# Side-chain changes in a minibinder against a Pseudomonas DUF4142 protein

The binder covered a mostly helical surface of a DUF4142 domain-containing protein from Pseudomonas, where nonpolar side chains lay among acidic and basic ones. Nothing was measured in a laboratory: the structures were predicted, and each effect was judged from the computed interface.

Target sequence: MGISGTRLTSLALGLGMSLTCAAASNTFVDEASSAGMAEIETSKLALQKSSSADVKAFANQMLTDHSAANKELAALAGKLAIKVPDDTALSRNAEKMALKVPDGASFDAAYAKHQVDAHEQTIKLFTEQSRSTAAPSEMAAFASKTLPTLKHHLDMAKKLQAQHQKIN

Starting binder, 82 residues: DDEKKMEYYLDKFVDALKKKKPAKDLEKVFDDLLKDNEKKVEGKNRRFIERIFDNALENYKKDPDAIDVVLLIIVILLELIF

The predicted pose of the binder on its target:
């Protein structure tokens, strides 16, 4: 009757493996990863559309820092068995889409304003997470570690906006 | 084909913006976009996509002449979906 004991043992192991194999959703990981992906795509668009040296320098910094932050977040989420949103969205037709977006001074002004607004929202998200006592505590630590960079980005974005703001 | 879908919805948004349509007309285009592409959106962070659109809509409500910022946000939105 070892066959009956083996089936019960397999069911118990299956339930145990189910508890350890499930990748859990995490609201902060979902939001932070998505915000980083949006910033990466926005930075690529800015590098295509702008001919202003300061806008391009800002966009390169955003591309670098947000790519690094998202890579770090994804690695941390992986160690903790937390799902990361699908990032396979590809702007295969970015050139065609870019033709519909304003260029020159109009693009630069719009981009700078958007960067201020986007970083204010991301700082709010990370500030709330840095104060969270919810498990896993590594996400509060990641948020706390990243906040100084985001605040620096916001200061840069505000300066960029002042340099490219349309006059009323 | 994703390219054709992106162009279709971008053209709908551009038309509504250029004609200064009420904010609810932009909301209808967005609702149709999500409904018609439910499977694509299911694999993404739908809540984040909705928040990006709400930001675009907020900019439009505050200043209907701020088409440049709204259009930039819509392009990013479409790139995240498709």
């Amino acid at each position: 009757m070892g066959i009956s004991g083996t089936r019960l043992t397999s069911l118990a192991l299956g339930l145990g493996m189910s508890l350890t194999c499930a990748a859990a959703s995490n609201t902060f990981v979902d939001e932070a990863s998505s915000a980083g992906m949006a910033e990466i795509e926005t930075s690529k668009l800015a590098l295509q559309k702008s001919s202003s040296a300061d806008v391009k320098a800002f966009a390169n910094q955003m591309l670098t820092d947000h790519s690094a932050a998202n890579k770090e977040l994804a690695a941390l989420a992986g160690k903790l068995a937390i799902k990361v949103p699908d990032d396979t969205a590809l702007s295969r037709n970015a050139e065609k889409m870019a033709l519909k977006v304003p260029d020159g001074a109009s693009f630069d002004a719009a981009y700078a304003k958007h960067q201020v607004d986007a970083h204010e929202q991301t700082i709010k998200l990370f500030t709330e997470q840095s104060r969270s006592t919810a498990a896993p505590s590594e996400m509060a630590a990641f948020a706390s570690k990243t906040l100084p960079t985001l605040k620096h980005h916001l200061d840069m974005a505000k300066k960029l906006q002042a340099q490219h703001q349309k006059i009323n | 084909d994703d390219e054709k879908k992106m162009e279709y919805y971008l053209d709908k948004f551009v038309d509504a913006l250029k004609k200064k349509k009420p904010a609810k007309d932009l909301e209808k285009v967005f609702d149709d976009l999500l409904k018609d592409n439910e499977k694509k959106v299911e694999g993404k962070n739908r809540r984040f996509i909705e928040r990006i659109f709400d930001n675009a809509l907020e900019n439009y409500k505050k200043d209907p002449d701020a088409i440049d910022v709204v259009l930039l946000i819509i392009v990013i939105l479409l790139e995240l979906i498709f």

Binder helix 5 supplied most of the nonpolar contact, with helix 1 lying beside target Lys96, Met97 and Lys100, and helix 4 beside target Glu31 and Ser34. Each mutant was made from, and compared with, the incumbent, the best design up to that point.

## Asp11Glu/Phe48Leu

Asp11Glu/Phe48Leu was predicted to be harmful. In helix 1, Glu11 kept the charge of Asp11 but not its salt bridge to target Lys100. In helix 4, Phe48 had covered target Ser34, Ala35 and Ala38, whereas leucine reached only Ser34. A broad ring may suit these small residues better, although either change could have been responsible.

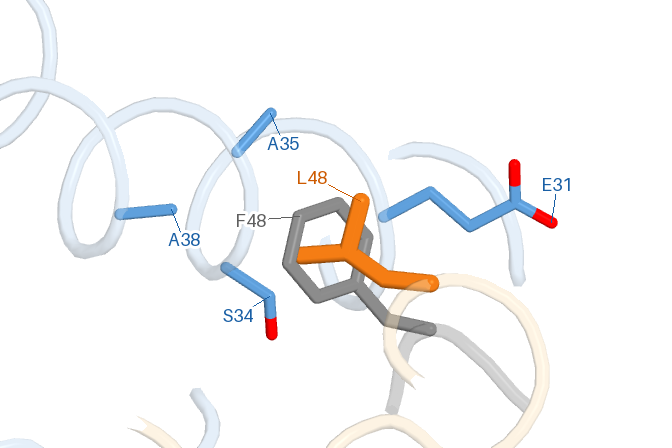
Phe48Leu near target Ser34, Ala35 and Ala38, with the old side chain gray, the new one orange and target residues blue. In every panel, a dashed line is a polar contact in that particular model; only those that persist from model to model count as bonds in the text.

## Asp68Leu/Phe82Leu

Predicted binding was much weaker with Asp68Leu/Phe82Leu. In helix 5, Leu68 stayed against target Pro102 and added Ser106, but could not replace the aspartate's salt bridge to target Lys166. The binder's terminal residue 82 only grazed the target in either form. The whole binder also shifted, making the cause hard to isolate.

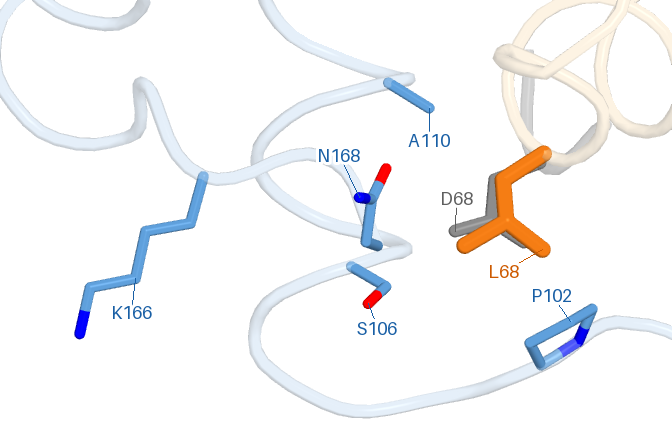
Asp68Leu with target Pro102, Ser106 and Lys166.

## Lys35Glu/Gly43Asp

The Lys35Glu/Gly43Asp mutant outperformed the starting design in silico and became the incumbent. Position 35, in helix 2, had no stable target contact before or after. In helix 3, Gly43 had only brushed target Asp86, while Asp43 formed a backbone-to-backbone hydrogen bond with it. Since that bond did not use the side chain, any benefit from aspartate may have come through the local backbone shape.

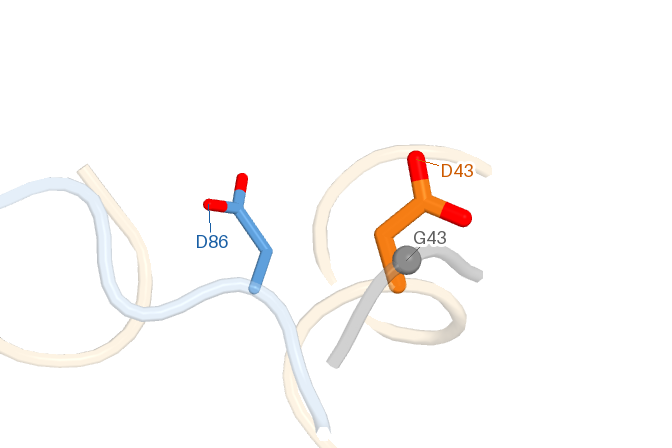
Gly43Asp beside target Asp86, with the old binder laid onto the new pose.

## Leu78Val/Glu79Ala

Leu78Val/Glu79Ala was expected to help, and both helix 5 changes were carried forward. Glu79 had placed its negative charge near target Glu41. Alanine removed that pairing, rested against target Asn93 and hydrogen-bonded to it through the backbone. The shorter Val78 lost leucine's contact with target Met97. Relief of charge repulsion plausibly outweighed this loss and that of the binder's Asp43 backbone bond.

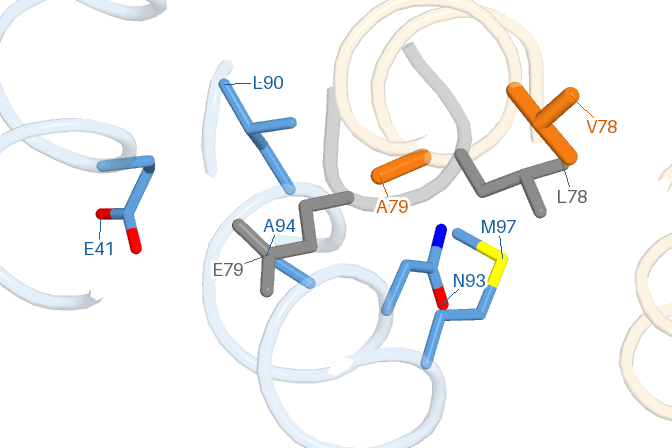
Glu79Ala and Leu78Val among target Glu41, Asn93 and Met97.

## Glu3Ile/Asn45Thr

Glu3Ile/Asn45Thr was expected to give a weaker binder. Ile3, in helix 1, still touched target Lys96 but lacked glutamate's salt bridge. Loop residue Asn45 had lain against target Asp30 and Glu31 and hydrogen-bonded to the Asp30 backbone; threonine met target Pro85 instead. Both changes thus gave up polar interactions, which simple contact apparently did not replace.

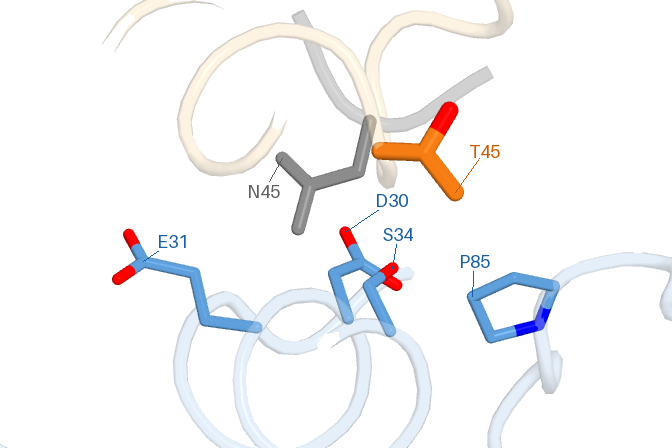
Asn45Thr with target Asp30, Glu31 and Pro85.

## Glu3Gln/Leu71Glu

In silico, Glu3Gln/Leu71Glu underperformed the incumbent. Neutral Gln3 lost the salt bridge to target Lys96 and made no lasting contact, which suggested that charge mattered here. Position 71, in helix 5, remained at the fringe of target Lys100 and Pro102, so its new carboxylate gained no salt bridge in return.

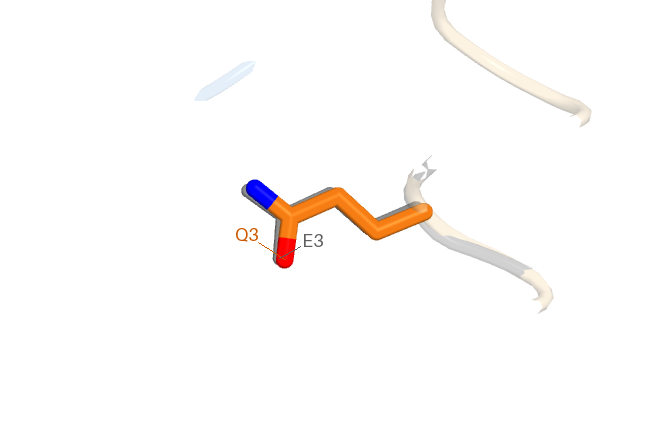
Glu3Gln, with the old binder laid onto the new pose and no target residue close enough to draw.

## Val78Leu/Leu80Tyr

Predicted binding was stronger with Val78Leu/Leu80Tyr, which became the incumbent. Restoring Leu78 recovered the contact with target Met97. Further along helix 5, Tyr80 kept leucine's contact with target Leu90 while also touching and hydrogen-bonding to target Ser34. A ring bearing a hydroxyl seemed well matched to this partly polar patch, though its contribution could not be separated from that of Leu78.

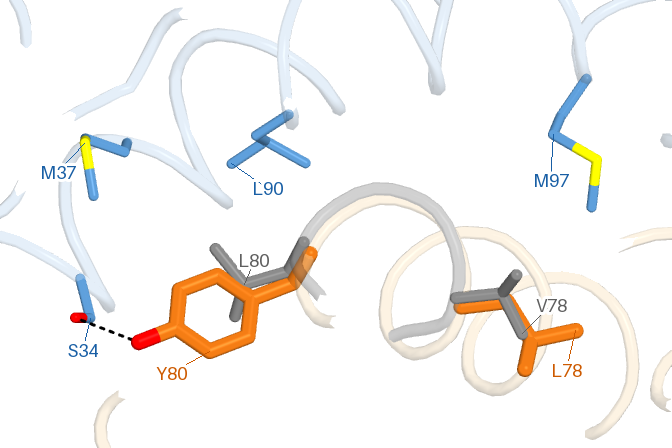
Leu80Tyr and Val78Leu with target Ser34, Leu90 and Met97.

## Asn45Leu/Asn55Lys

Asn45Leu/Asn55Lys was expected to hurt. The binder's Leu45 kept contact with target Asp30 and added Glu31, setting a nonpolar group against acidic residues. In helix 4, Asn55 had hydrogen-bonded to target Asp117. Lysine stayed beside that aspartate but formed neither a hydrogen bond nor a salt bridge, perhaps because its length misplaced the charge.

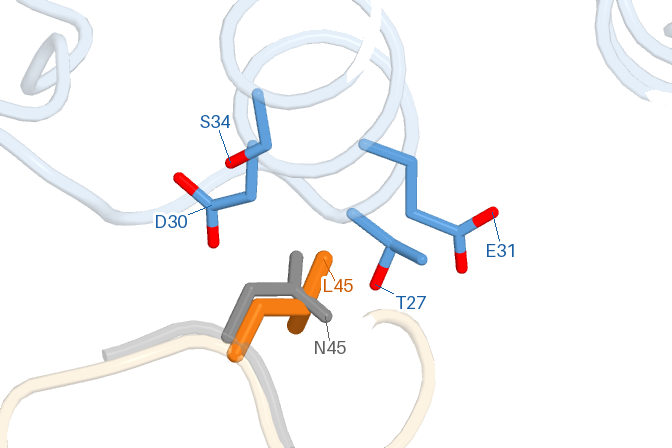
Asn45Leu near target Asp30 and Glu31.

## Arg47His/Leu78Phe

The Arg47His/Leu78Phe pair was predicted to be harmful. Arg47, in helix 4, had lain along target Glu31 and formed a salt bridge with it, whereas histidine offered only a hydrogen bond. Phe78 met target Met97 as leucine had. The lost charge pair was a plausible cause, and salt bridges gained by binder Glu7 and Asp11 did not rescue the mutant.

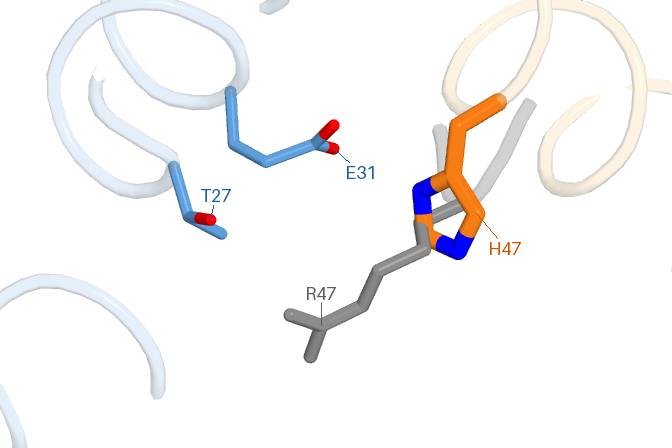
Arg47His beside target Thr27 and Glu31.

## Asn45Lys/Asn55Tyr

Asn45Lys/Asn55Tyr underperformed by a wide margin in silico. The local contacts did not explain this: Lys45 added a salt bridge to target Asp30, and Tyr55 exchanged a hydrogen bond to target Asp117 for one to His114. Elsewhere, binder Arg47 lost target Glu31 and binder Arg51 lost target Gln121, so the larger side chains may have disturbed the seating of helix 4.

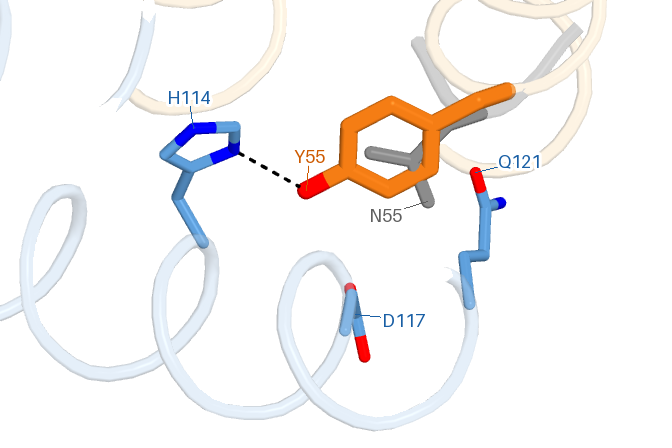
Asn55Tyr with target His114, Asp117 and Gln121.

## Phe48His/Ala79Leu

A much weaker binder was expected from Phe48His/Ala79Leu. His48 retained the ring's contacts with target Ser34 and Ala35, and Leu79 added target Met97 to alanine's contacts with Asn93 and Ala94. However, the backbone hydrogen bond to target Asn93 disappeared, and binder Arg47, Arg51 and Asn55 all lost contacts. Leucine may have been too bulky, or histidine too polar.

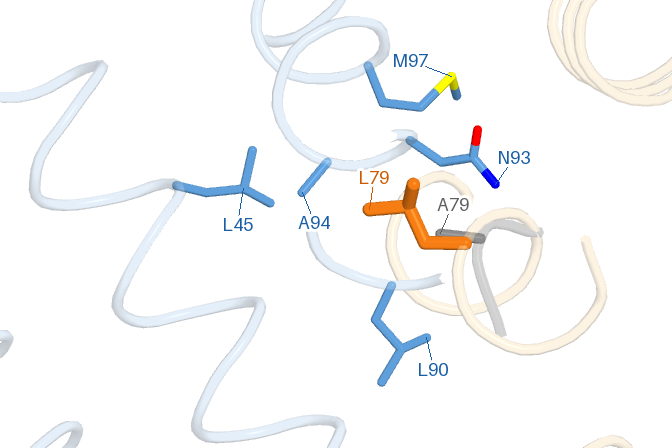
Ala79Leu among target Asn93, Ala94 and Met97.

## Arg47Tyr/Asn59Leu

Arg47Tyr/Asn59Leu was predicted to be very harmful. Tyr47 scarcely reached target Glu31, arginine's salt-bridge partner, and Leu59 could not reproduce asparagine's hydrogen bonds to target Lys113 and Asp117. Binder Asn55 also lost its hold on target Asp117. Helix 4 thus shed much of its polar attachment, the likely source of the decline.

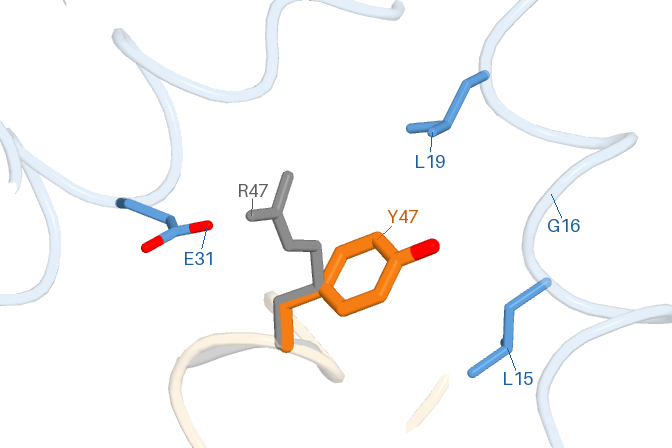
Arg47Tyr near target Leu15 and Glu31, with the old binder laid onto the new pose.

## Arg47Tyr/Leu72Trp

With Arg47Tyr/Leu72Trp, predicted binding was far weaker. Tyr47 again gave up the salt bridge to target Glu31. In helix 5, Leu72 had fitted against target Phe107, Ala110 and Tyr111; tryptophan left Ala110 and extended to target Thr42, Leu45 and Val101. The binder shifted, possibly to accommodate the large ring, but tryptophan's own effect could not be separated from tyrosine's.

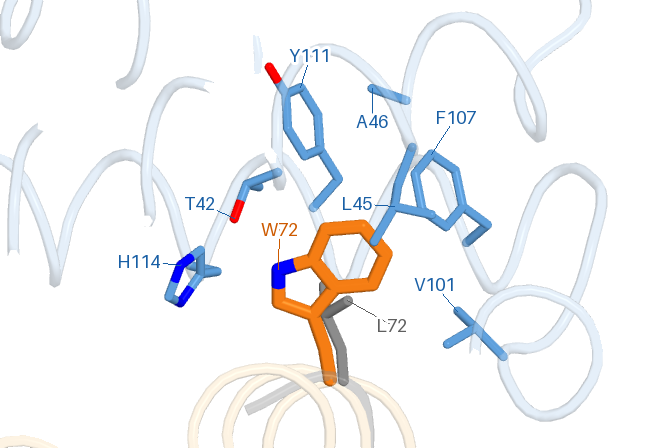
Leu72Trp among target Thr42, Leu45, Val101, Phe107 and Tyr111.

## Glu3Arg/Phe48Arg

Glu3Arg/Phe48Arg was expected to hurt severely. The binder could not be placed reliably, leaving its new contacts unknown. Arg3 reversed a charge that had paired with target Lys96, and Arg48 put a charge where a ring had covered target Ser34 and Ala35. Either could plausibly have disrupted the interface.

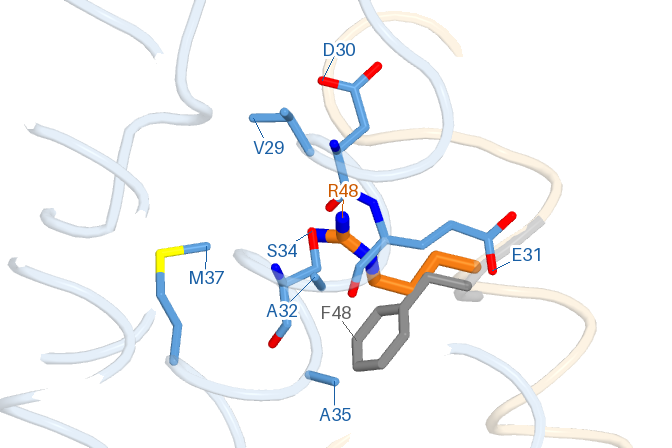
Phe48Arg near target Ser34 and Ala35, with the mutant laid onto the earlier design's pose.

## Tyr80Met/Phe82Gln

The Tyr80Met/Phe82Gln mutant was expected to be a weaker binder. Met80 lay against target Met37 and Ala38 instead of Ser34 and Leu90, and tyrosine's hydrogen bond to target Ser34 was gone. Binder residue 82 remained marginal to the interface, making the loss of tyrosine the likelier cause.

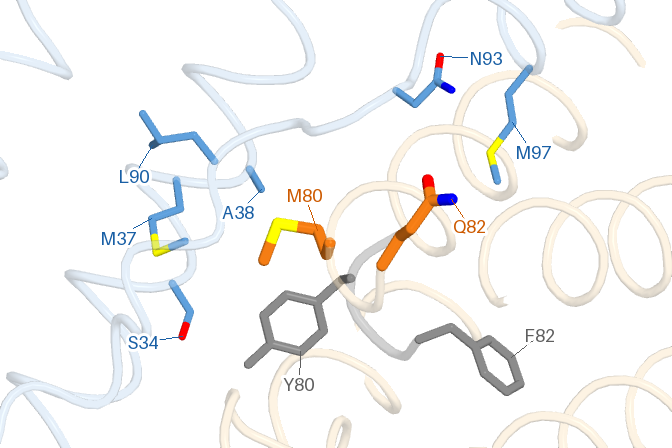
Tyr80Met and Phe82Gln with target Ser34, Met37, Ala38, Leu90 and Asn93.

## Arg51Ile/Leu72Phe

Arg51Ile/Leu72Phe was predicted to be harmless but offered no clear gain, so the incumbent stayed. In helix 4, Ile51 kept contact with target Gln121 while losing arginine's salt bridge to target Glu31. Phe72 retained leucine's partners and added target Thr42, Val101 and His114, although binder Leu10 and Leu78 lost target Met97. Gains and losses may have cancelled.

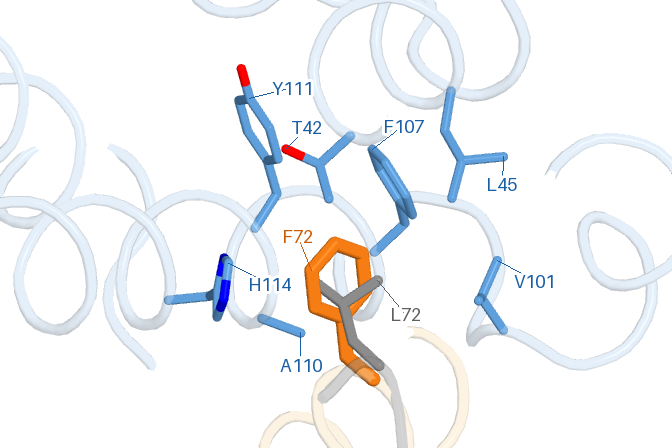
Leu72Phe among target Thr42, Val101, Phe107, Ala110, Tyr111 and His114.

## Asp68Glu/Leu72Met

Asp68Glu/Leu72Met greatly underperformed in silico. Glu68 still touched target Ser106 but lost aspartate's hydrogen bond to it and its contact with target Pro102. Met72 traded target Ala110 for His114, and binder Asn55 parted from target Asp117. Longer, more flexible side chains may have fitted less well, though these differences did not clearly explain so large an effect.

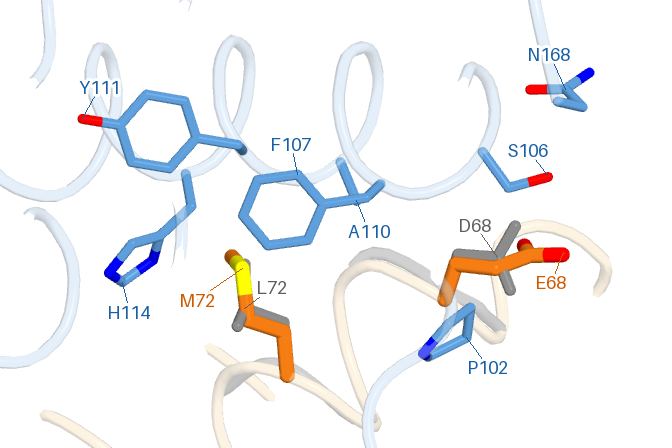
Leu72Met and Asp68Glu with target Pro102, Ser106, Ala110 and His114.

## Arg51Ile/Asp68Gln

Predicted binding was about unchanged by Arg51Ile/Asp68Gln, and neither change was kept. Ile51 again touched target Gln121 without bridging to Glu31. Gln68 rested against target Ser106, lacking aspartate's hydrogen bond and its contact with target Pro102. Neither Arg51 nor Asp68 therefore appeared indispensable to the binder.

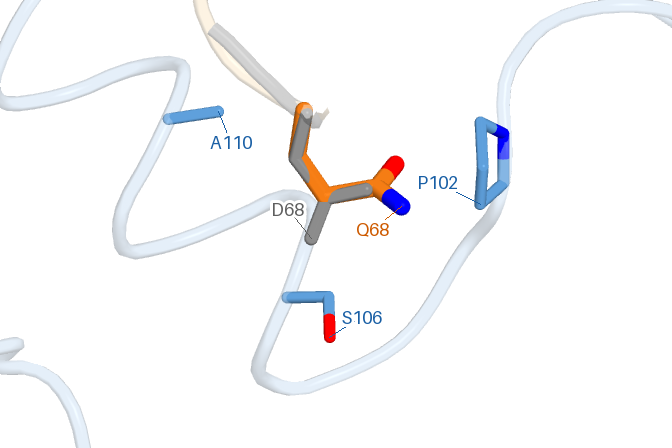
Asp68Gln near target Pro102, Ser106 and Ala110.

## Lys35Glu/Gly43Asp/Glu79Ala/Leu80Tyr

The best design overall carried Lys35Glu/Gly43Asp/Glu79Ala/Leu80Tyr, with position 78 returned to leucine. It far outperformed the starting design in silico, and its interface was predicted with confidence.

Final sequence: DDEKKMEYYLDKFVDALKKKKPAKDLEKVFDDLLEDNEKKVEDKNRRFIERIFDNALENYKKDPDAIDVVLLIIVILLAYIF

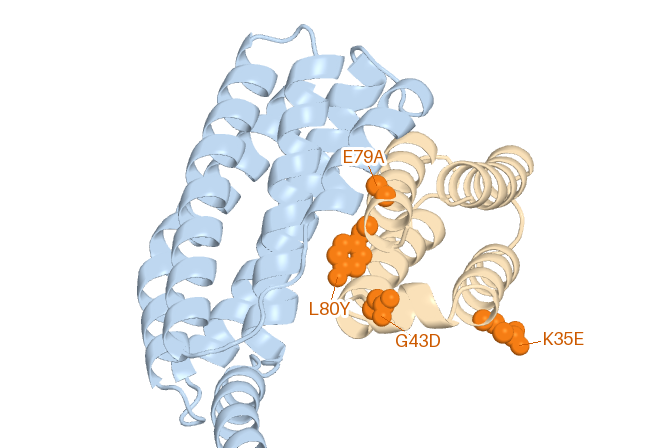
The final complex, with the target pale blue, the binder pale orange and side chains that differ from the start as orange spheres.

## What the predictions favored

The predictions favored a largely nonpolar binder helix 5. Its Val69, Leu72 and Ile73 covered the target helix running through Phe107 and His114, and its Ile76 met target Thr42. Binder Val75 and Leu78 joined Met6 and Leu10 around target Met97. The preferred designs had a small, uncharged residue at binder position 79, where glutamate had approached target Glu41, and tyrosine at 80 to span target Ser34 and Leu90.

Around this core, the favored binder had phenylalanine at 48 over target Ser34 and Ala35, an acid at 3 for target Lys96, and arginine at 47 for target Glu31. It kept compact, polar asparagines at 45, beside target Asp30, and at 55 and 59, beside target Asp117. Isoleucine at 51 was tolerated together with either phenylalanine at 72 or glutamine at 68.

The predictions disfavored removing the binder's charges at 3 and 47, replacing Phe48 or those asparagines, and using leucine at 79, tryptophan or methionine at 72, or leucine or glutamate at 68. Because every mutant carried a pair of changes, these preferences for individual positions remained inferences.